# Minibinder variants against a rubrerythrin domain protein

The target was the rubrerythrin diiron-binding domain-containing protein from a Mesorhizobium species.

Target sequence: MSRLTSEPTASIRSMGELLATALIMEKESADRYADLAGRMRAAGRRELADVFDRLVREETGHIDMVVIWSRQVTHKPPEILPPEAVPQDVFDEDGIGFVSPELVDAYRSLAIAVRNEERAFAFWSYVAAHGVSPEIREVAERMAREELEHAKTLRRERRKAFLKDRHPGSAIQEPYDLSSLEMEVCTRLEEST

Starting binder: NNFTLSEETYEAIERIIDELEKELEKTKSPEGKFKIMVMIAFLLAILDENEDLIAEEKEFEEQ

Modelled complex:
């Protein structure tokens, strides 16, 4: 299944709407990471809290970039959307993260964060492919790469947490032929270039 | 079926994603870039599907 072949549920019909949507997405990410940093610190997970703090700083830099871009392109700051405008297909509250504050653990927090970043990657990838101007496509691609880098950082932490908490009876399996996957990717890259 | 990807397979998929990110930056056409993004999304789904299933199992066990 590819999220990239489906139009995002948030309606983007203008540059102003695109930039306003970008702003609210970056603010929502920053808020979520700040909350997670606090929770991880309270749980004694300082190293992980520092990871989330770094992500807050990066999202804040993205917010600044969106403001600058909005002024250059629309000659106005971006519109401030109401909280209901946060894209639900990126920032859903899928059940893992909201069982209870006392039951939230590092793995589940990381799993939700990875999911949100990958959905943000898909969102920006769609805009990069379908944007009306080269400038919009270039900005969206840059955002997509940043979201993918955030997802990579978080996947690494999620994998560590997953392996630490792995169910004792679980068997390690090789469900994919690695040589075939590598060959397929290399072939597709050669065809694309 | 409570199976986990081996570390070798997981890291190999991550390396492939890393190479696709490099190709994305080098590729100039919007069509070519989008094809690479779709391949990345496919590989991400492989990593997430395995771990999502196990996360759901842990949730049930904790209830």
């Amino acid at each position: 299944m590819s999220r990239l072949t489906s139009e995002p549920t948030a309606s983007i019909r203008s540059m102003g709407e695109l930039l306003a949507t970008a702003l609210i997405m970056e603010k929502e990410s920053a808020d979520r990471y700040a909350d997670l940093a606090g929770r991880m610190r309270a749980a004694g997970r300082r190293e992980l809290a520092d990871v989330f703090d770094r992500l807050v700083r990066e999202e804040t830099g993205h917010i600044d970039m969106v403001v600058i871009w909005s002024r250059q392109v629309t000659h106005k700051p971006p519109e401030i959307l109401p909280p209901e405008a946060v894209p639900q297909d990126v920032f859903d509250e899928d059940g893992i993260g909201f069982v209870s504050p006392e039951l939230v653990d590092a793995y589940r927090s990381l799993a939700i964060a990875v999911r949100n970043e990958e959905r943000a990657f898909a969102f920006w990838s769609y805009v990069a492919a379908h944007g009306v101007s080269p400038e919009i496509r270039e900005v969206a691609e840059r955002m997509a790469r940043e979201e993918l880098e955030h997802a990579k950082t978080l996947r690494r932490e999620r994998r560590k947490a997953f392996l630490k908490d792995r169910h004792p009876g679980s068997a390690i399996q090789e469900p994919y032929d690695l040589s075939s996957l590598e060959m397929e990717v290399c072939t597709r890259l050669e065809e694309s270039t | 079926n409570n199976f986990t990807l081996s570390e070798e397979t997981y890291e190999a998929i991550e390396r492939i994603i890393d190479e696709l990110e490099k190709e994305l930056e080098k590729t100039k056409s919007p069509e070519g870039k989008f094809k690479i993004m779709v391949m990345i999304a496919f590989l991400l789904a492989i990593l997430d599907e395995n771990e999502d299933l196990i996360a759901e199992e842990k949730e049930f066990e904790e209830q």

All structures and outcomes here reflect how a prediction model saw the interface; none was measured experimentally.

## Variant 1

The starting binder received p.Thr4Gln, p.Glu21Asp, p.Phe34Met and p.Ile36Pro. On the target, Thr4 had contacted Phe162 and Gln173, Glu21 had met Leu148, Phe34 had covered Leu4 and Ala129, and Ile36 had grazed Leu189.

The calculation strongly disfavored this variant, which could not be placed reliably. Proline may have disrupted binder helix 2, although its effect was not isolated.

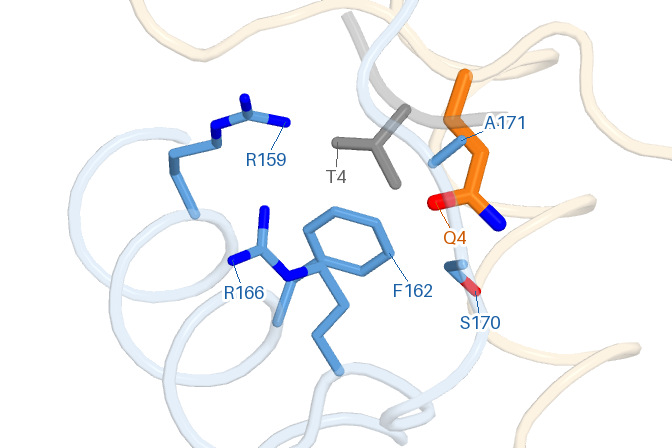
p.Thr4Gln overlaid on the parent's pose near target Phe162 and Arg166, with the old side chain gray, the new orange and target residues blue. Dashes in these pictures mark polar contacts in a single prediction; a bond that most other predictions lack is treated as absent in the text.

## Variant 2

p.Pro30Arg and p.Met37Arg both lay in helix 2. Pro30 had brushed target Arg137, while Met37 had rested against target Phe121, Ser125, Ala128 and Glu141.

The pair was favored by the calculation, and this variant became the parent. Arg30 reached target Ala129 and the like-charged Arg137, while Arg37 kept Phe121 and Ser125. Arginine's long hydrocarbon stem may suit these surfaces, but neither substitution could be credited alone.

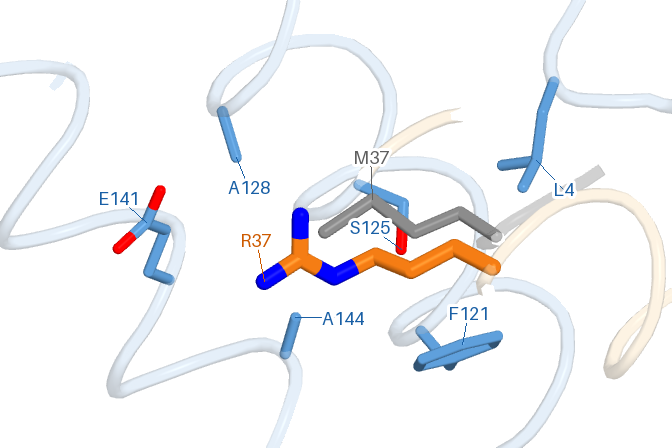
p.Met37Arg beside target Phe121, Ser125 and Glu141.

## Variant 3

p.Thr4Ile changed a loop residue that had skimmed target residues 171–173, and p.Glu59Leu changed a helix 2 residue without a lasting partner.

The calculation was essentially indifferent, so the parent stayed. Ile4 remained peripheral, and Leu59 met target Gly97 without evident benefit.

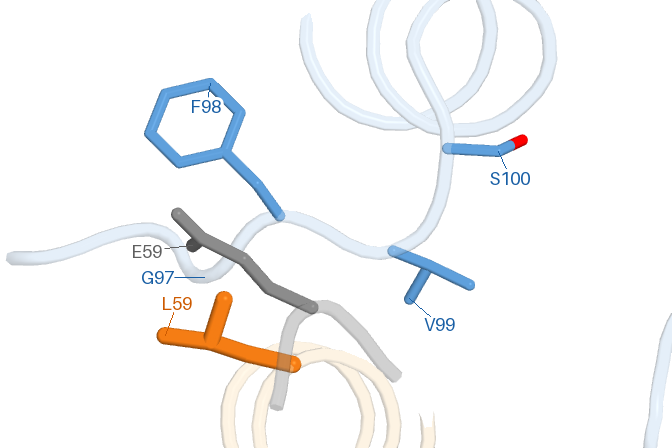
p.Glu59Leu near target Gly97 and Phe98.

## Variant 4

Next came p.Leu20Lys in helix 1 and p.Lys35Glu in helix 2. Leu20 had lain against target Val185 and Leu189, and Lys35 against target Ser192.

This combination was strongly disfavored. Neither new residue held a contact, the binder shifted, and its Ser6 and Thr9 lost hydrogen bonds to target Glu174. A charged lysine probably suited the hydrophobic patch poorly, though the charge reversal at 35 may have contributed.

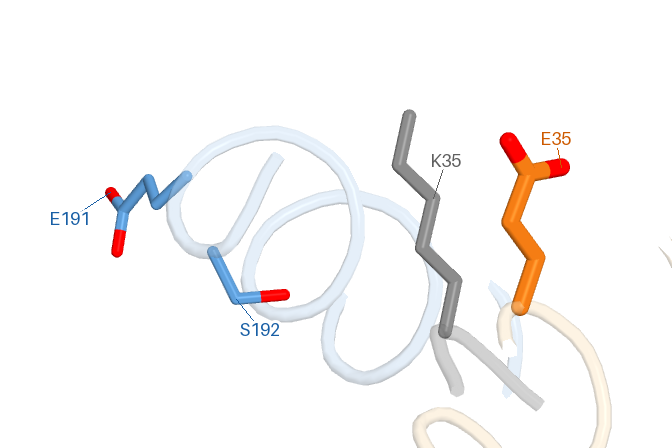
p.Lys35Glu near target Glu191 and Ser192.

## Variant 5

Helix 2 took p.Arg37Tyr and p.Leu43Ile. Arg37 had contacted target Phe121 and Ser125, and Leu43 had touched target Val185.

The calculation heavily disfavored the result. Both replacements kept the same partners, so the contacts did not explain it.

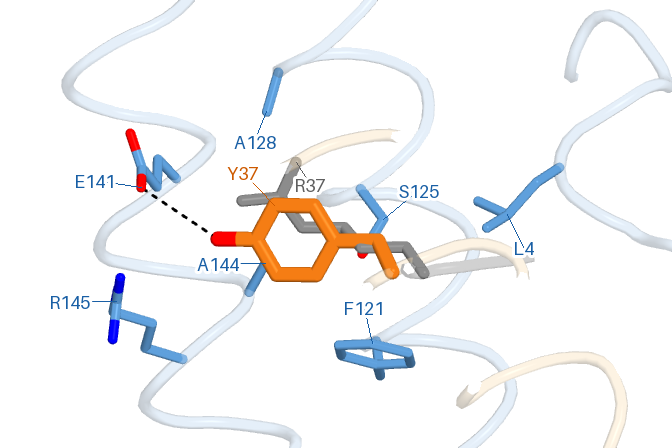
p.Arg37Tyr beside target Phe121 and Ser125.

## Variant 6

This variant combined p.Glu7Tyr, p.Thr27Ser, p.Ile40Trp and p.Glu59Met. Glu7 had formed a salt bridge with target Arg159 and touched Leu163, while Ile40 had sat against target Phe121 and Leu148. Thr27 and Glu59 had lacked stable partners.

It was strongly disfavored, and no dependable binding arrangement emerged. Tryptophan may have been too bulky at 40, with the removal of Glu7's charge another possible cost.

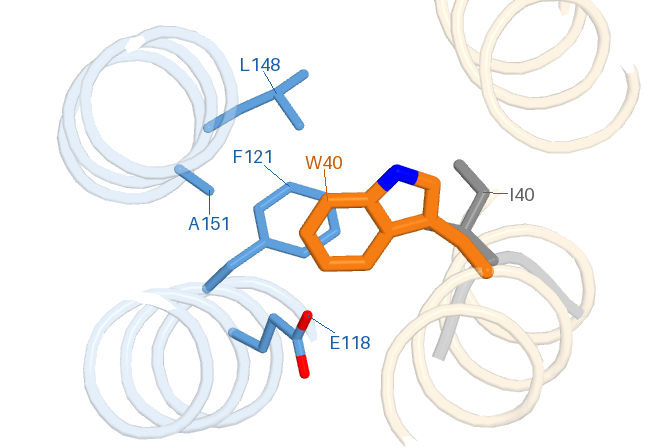
p.Ile40Trp near target Phe121 and Leu148.

## Variant 7

Helix 1 received p.Glu14Arg, p.Asp18Phe, p.Leu20Lys and p.Glu25Trp. Glu14 and Asp18 had paired with target Arg155 and Lys152, respectively. Leu20 had covered target Val185 and Leu189, and Glu25 had grazed target Arg145.

The calculation strongly disfavored the set and left the binder's position uncertain. Removing acids opposite basic target residues, while charging a hydrophobic contact, probably spoiled the helix's fit.

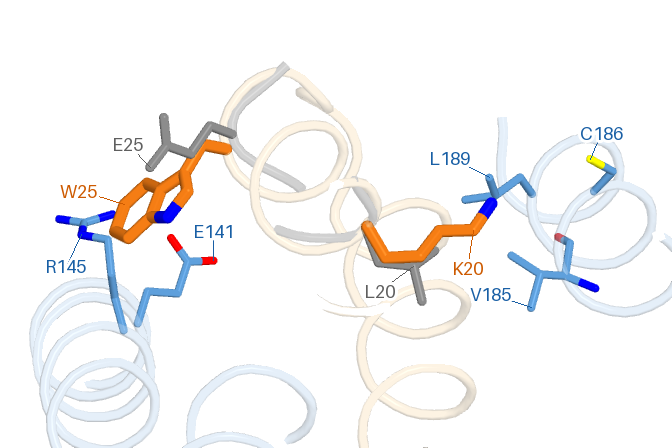
p.Leu20Lys and p.Glu25Trp overlaid on the parent's pose near target Arg145, Val185 and Leu189.

## Variant 8

The substitutions were p.Gly32Met, p.Glu49Ile, p.Asp52Glu and p.Glu59Gln, all in helix 2. On the target, Gly32 had brushed Ser192, Glu49 had hydrogen-bonded to Tyr176, and Asp52 had paired with Arg115. Binder Glu59 had been unengaged.

The variant was disfavored. Glu52 kept the salt bridge and Gln59 hydrogen-bonded to target Arg108, but Met32 and Ile49 found no partners. The binder moved and lost hydrogen bonds to target Glu174 as well as Tyr176, which may have outweighed the gains.

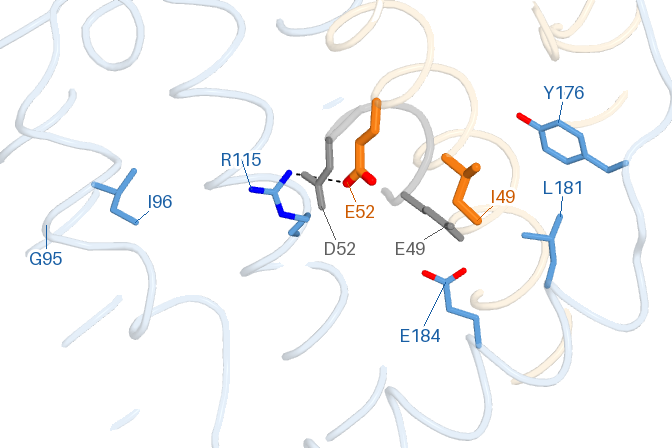
p.Asp52Glu and p.Glu49Ile near target Arg115 and Tyr176.

## Variant 9

p.Thr4Gln and p.Leu5Val in the opening loop accompanied p.Arg37Asn and p.Val38Tyr in helix 2. On the target, Thr4 had skimmed residues 171–173, Leu5 had met Pro175, Arg37 had contacted Phe121 and Ser125, and Val38 had touched Leu4.

Compared with the parent, this was strongly disfavored. The new residues largely kept or extended their contacts, although binder Arg30 lost target Ala129. These changes gave no clear reason for so large a decline.

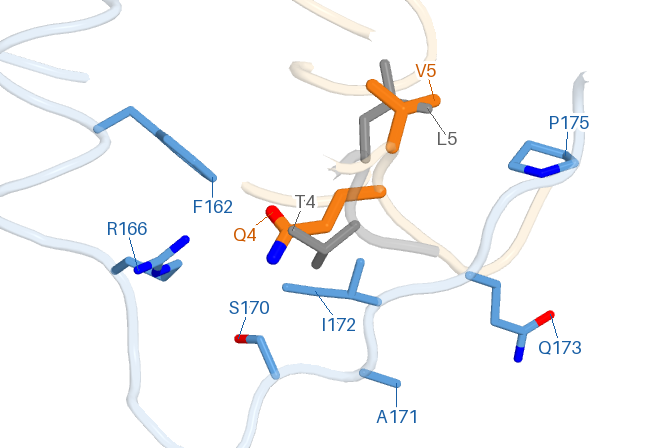
p.Thr4Gln and p.Leu5Val near target Ile172, Gln173 and Pro175.

## Variant 10

Here the binder carried p.Leu5His, p.Asp18Gln, p.Ile54Asp and p.Glu61Thr. Leu5 had touched target Pro175, Asp18 had bridged to target Lys152, and Ile54 had leaned on target Phe162. Glu61 had held no regular contact.

The calculation disfavored it. His5 and Gln18 lost their partners, Thr61 found none, and Asp54 remained against Phe162. Poorer hydrophobic packing and the missing Asp18 bridge were plausible costs, even though binder Glu21 picked up Lys152.

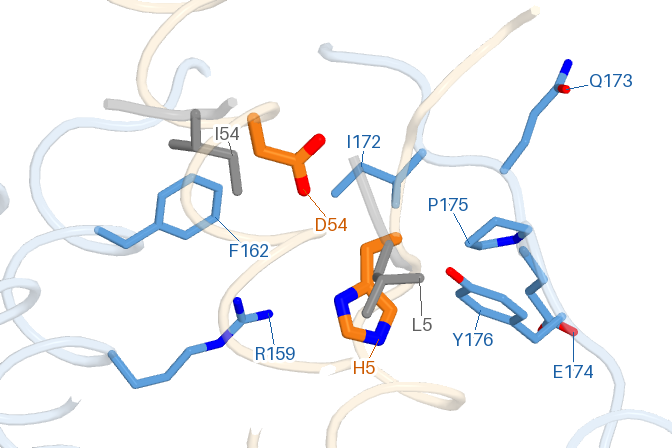
p.Leu5His and p.Ile54Asp near target Phe162 and Pro175.

## Variant 11

Helix 2 received p.Met39Ala, p.Leu44Phe, p.Glu51Asp and p.Lys58Trp. Met39 had contacted target Val185 and Arg188, and Leu44 target Glu118 and Arg155. Glu51 had engaged target Tyr107, Arg158 and Arg159, while Lys58 had paired with target Asp165.

Favored by the calculation, this variant became the parent. Trp58 spread across target Tyr107, Phe162, Asp165, Arg166 and His167, and Phe44 met target Glu118, Phe121 and Leu148. Asp51 kept Tyr107 and Arg158 but moved its salt bridge to target Arg115, while Ala39 made only light contact. Fuller aromatic packing probably helped, though no substitution was tested alone.

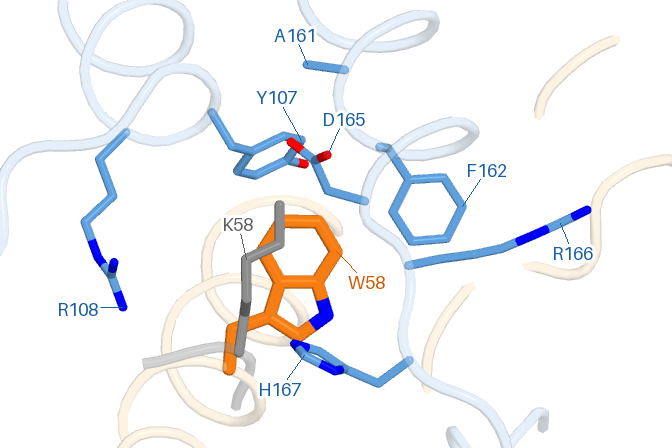
p.Lys58Trp among target Tyr107, Phe162, Asp165 and His167.

## Variant 12

p.Ala55Phe and p.Glu62Gln lay toward the end of helix 2. Ala55 had just reached target Arg108, and Glu62 had lacked a partner.

The calculation neither favored nor disfavored the pair, and the parent was kept. Phe55 contacted target Tyr107, Arg108 and Ala111, while Gln62 stayed free. Binder Asp51 switched its bridge from target Arg115 to Arg158, so rearrangement may have offset the added packing.

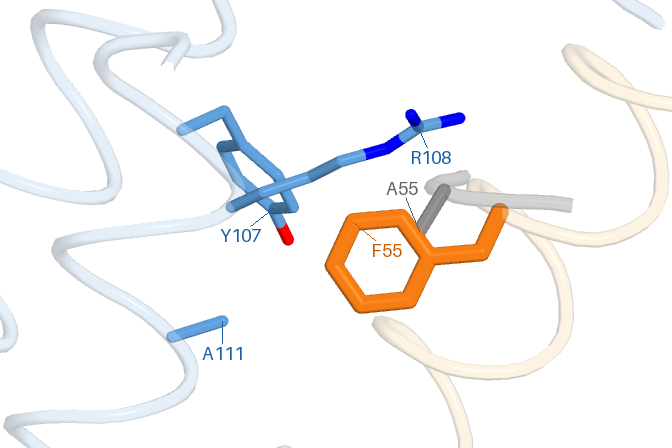
p.Ala55Phe beside target Tyr107, Arg108 and Ala111.

## Variant 13

This variant joined p.Leu5Phe, p.Ile13Val, p.Ile46Trp and p.Glu49Gln. Leu5, Ile46 and Glu49 had all engaged target Tyr176, with Leu5 also touching Pro175. Ile13 had rested on target Leu181.

It was disfavored by the calculation. The binder shifted, with Phe5 and Trp46 meeting target Pro175, Val13 making only glancing contacts and Gln49 none. None of the replacements held Tyr176, suggesting that the larger rings fitted this region less well or that Glu49's hydrogen bond mattered.

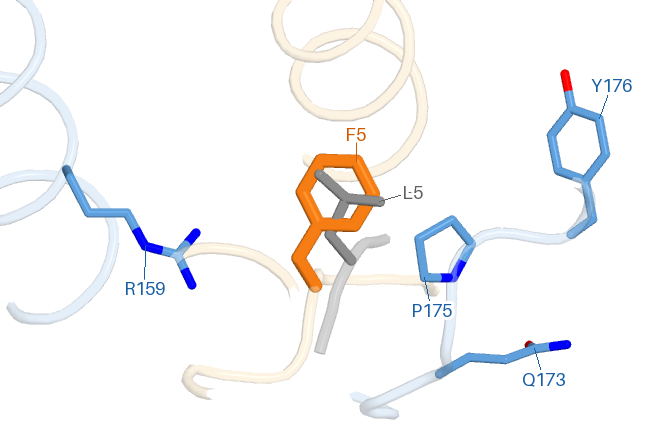
p.Leu5Phe near target Arg159, Pro175 and Tyr176.

## Variant 14

p.Glu14Ser in helix 1 came with p.Glu59Asp in helix 2. Glu14 had bridged to target Arg155, and in this parent Glu59 had touched target Leu103.

The calculation disfavored the pair. Ser14 made no lasting contact, while Asp59 paired with target Arg108. That gain apparently failed to offset the missing Arg155 bridge and lost bonds from binder Asp48 and Asp51 to target Arg115.

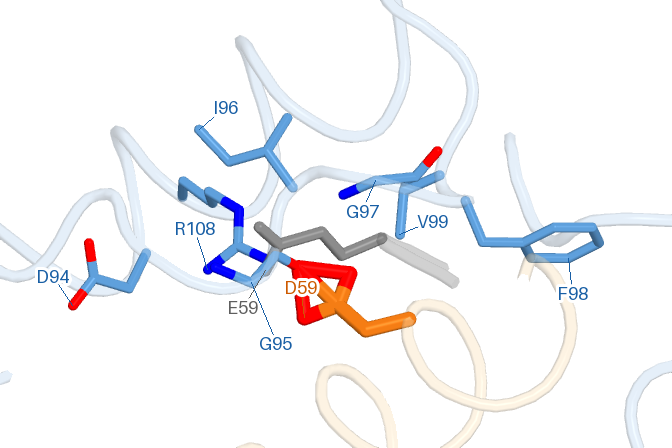
p.Glu59Asp near target Gly97 and Arg108.

## Variant 15

The binder received p.Phe3Ile, p.Phe44Arg, p.Glu49Leu and p.Ala55Trp. Phe3 had contacted target Gln173 and Pro175, and Phe44 target Glu118, Phe121 and Leu148. Glu49 had hydrogen-bonded to target Tyr176, and Ala55 had grazed target Arg108.

This set was disfavored. Ile3 met target Tyr176 and Trp55 lay broadly around target Tyr107 and Phe162, but Leu49 had no partner, and Arg44 left Phe121 and approached target Arg155. The binder shifted, losing Ser6's hydrogen bonds to target Glu174. These losses, and repulsion between the arginines, may have outweighed the new packing.

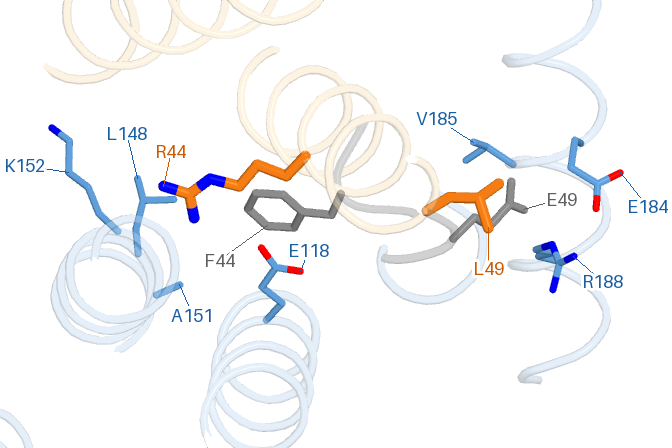
p.Phe44Arg and p.Glu49Leu with target Glu118, Leu148 and Glu184.

## The final design

Variant 11 was the best design, strongly favored by the calculation over the start. It carried p.Pro30Arg and p.Met37Arg together with p.Met39Ala, p.Leu44Phe, p.Glu51Asp and p.Lys58Trp.

Final binder: NNFTLSEETYEAIERIIDELEKELEKTKSREGKFKIRVAIAFLFAILDENDDLIAEEWEFEEQ

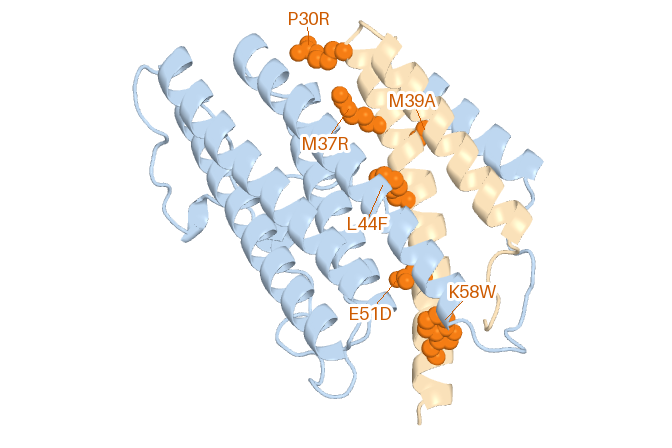
The final complex, with the target pale blue, the binder pale orange and side chains that differ from the start as orange spheres.

## What the predictions favored

The preferred binder matched several hydrophobic patches. Its Ile40 and Phe44 covered target Phe121 and Leu148, with binder Arg37 alongside, while Ile54 and Trp58 covered target Tyr107 and Phe162. Aliphatic side chains at binder positions 13, 20 and 43 met target Leu181, Val185 and Leu189, and those at 5 and 46 held target Tyr176.

Around these patches, the predictions favored acids opposite basic residues: binder Glu14 with target Arg155, Asp18 with Lys152, and Asp48, Asp51 and Asp52 with Arg115. Hydrogen bonds tied binder Ser6 and Thr9 to target Glu174, and binder Glu49 to target Tyr176.

Disfavored variants suggested avoiding charge at binder positions 20, 44 and 54, proline at 36, much greater bulk at 40 or 46, and loss of the acids at 14, 18 and 49. Extra contacts alone did not ensure better predicted binding. Because substitutions always came in groups, these preferences remained inferences.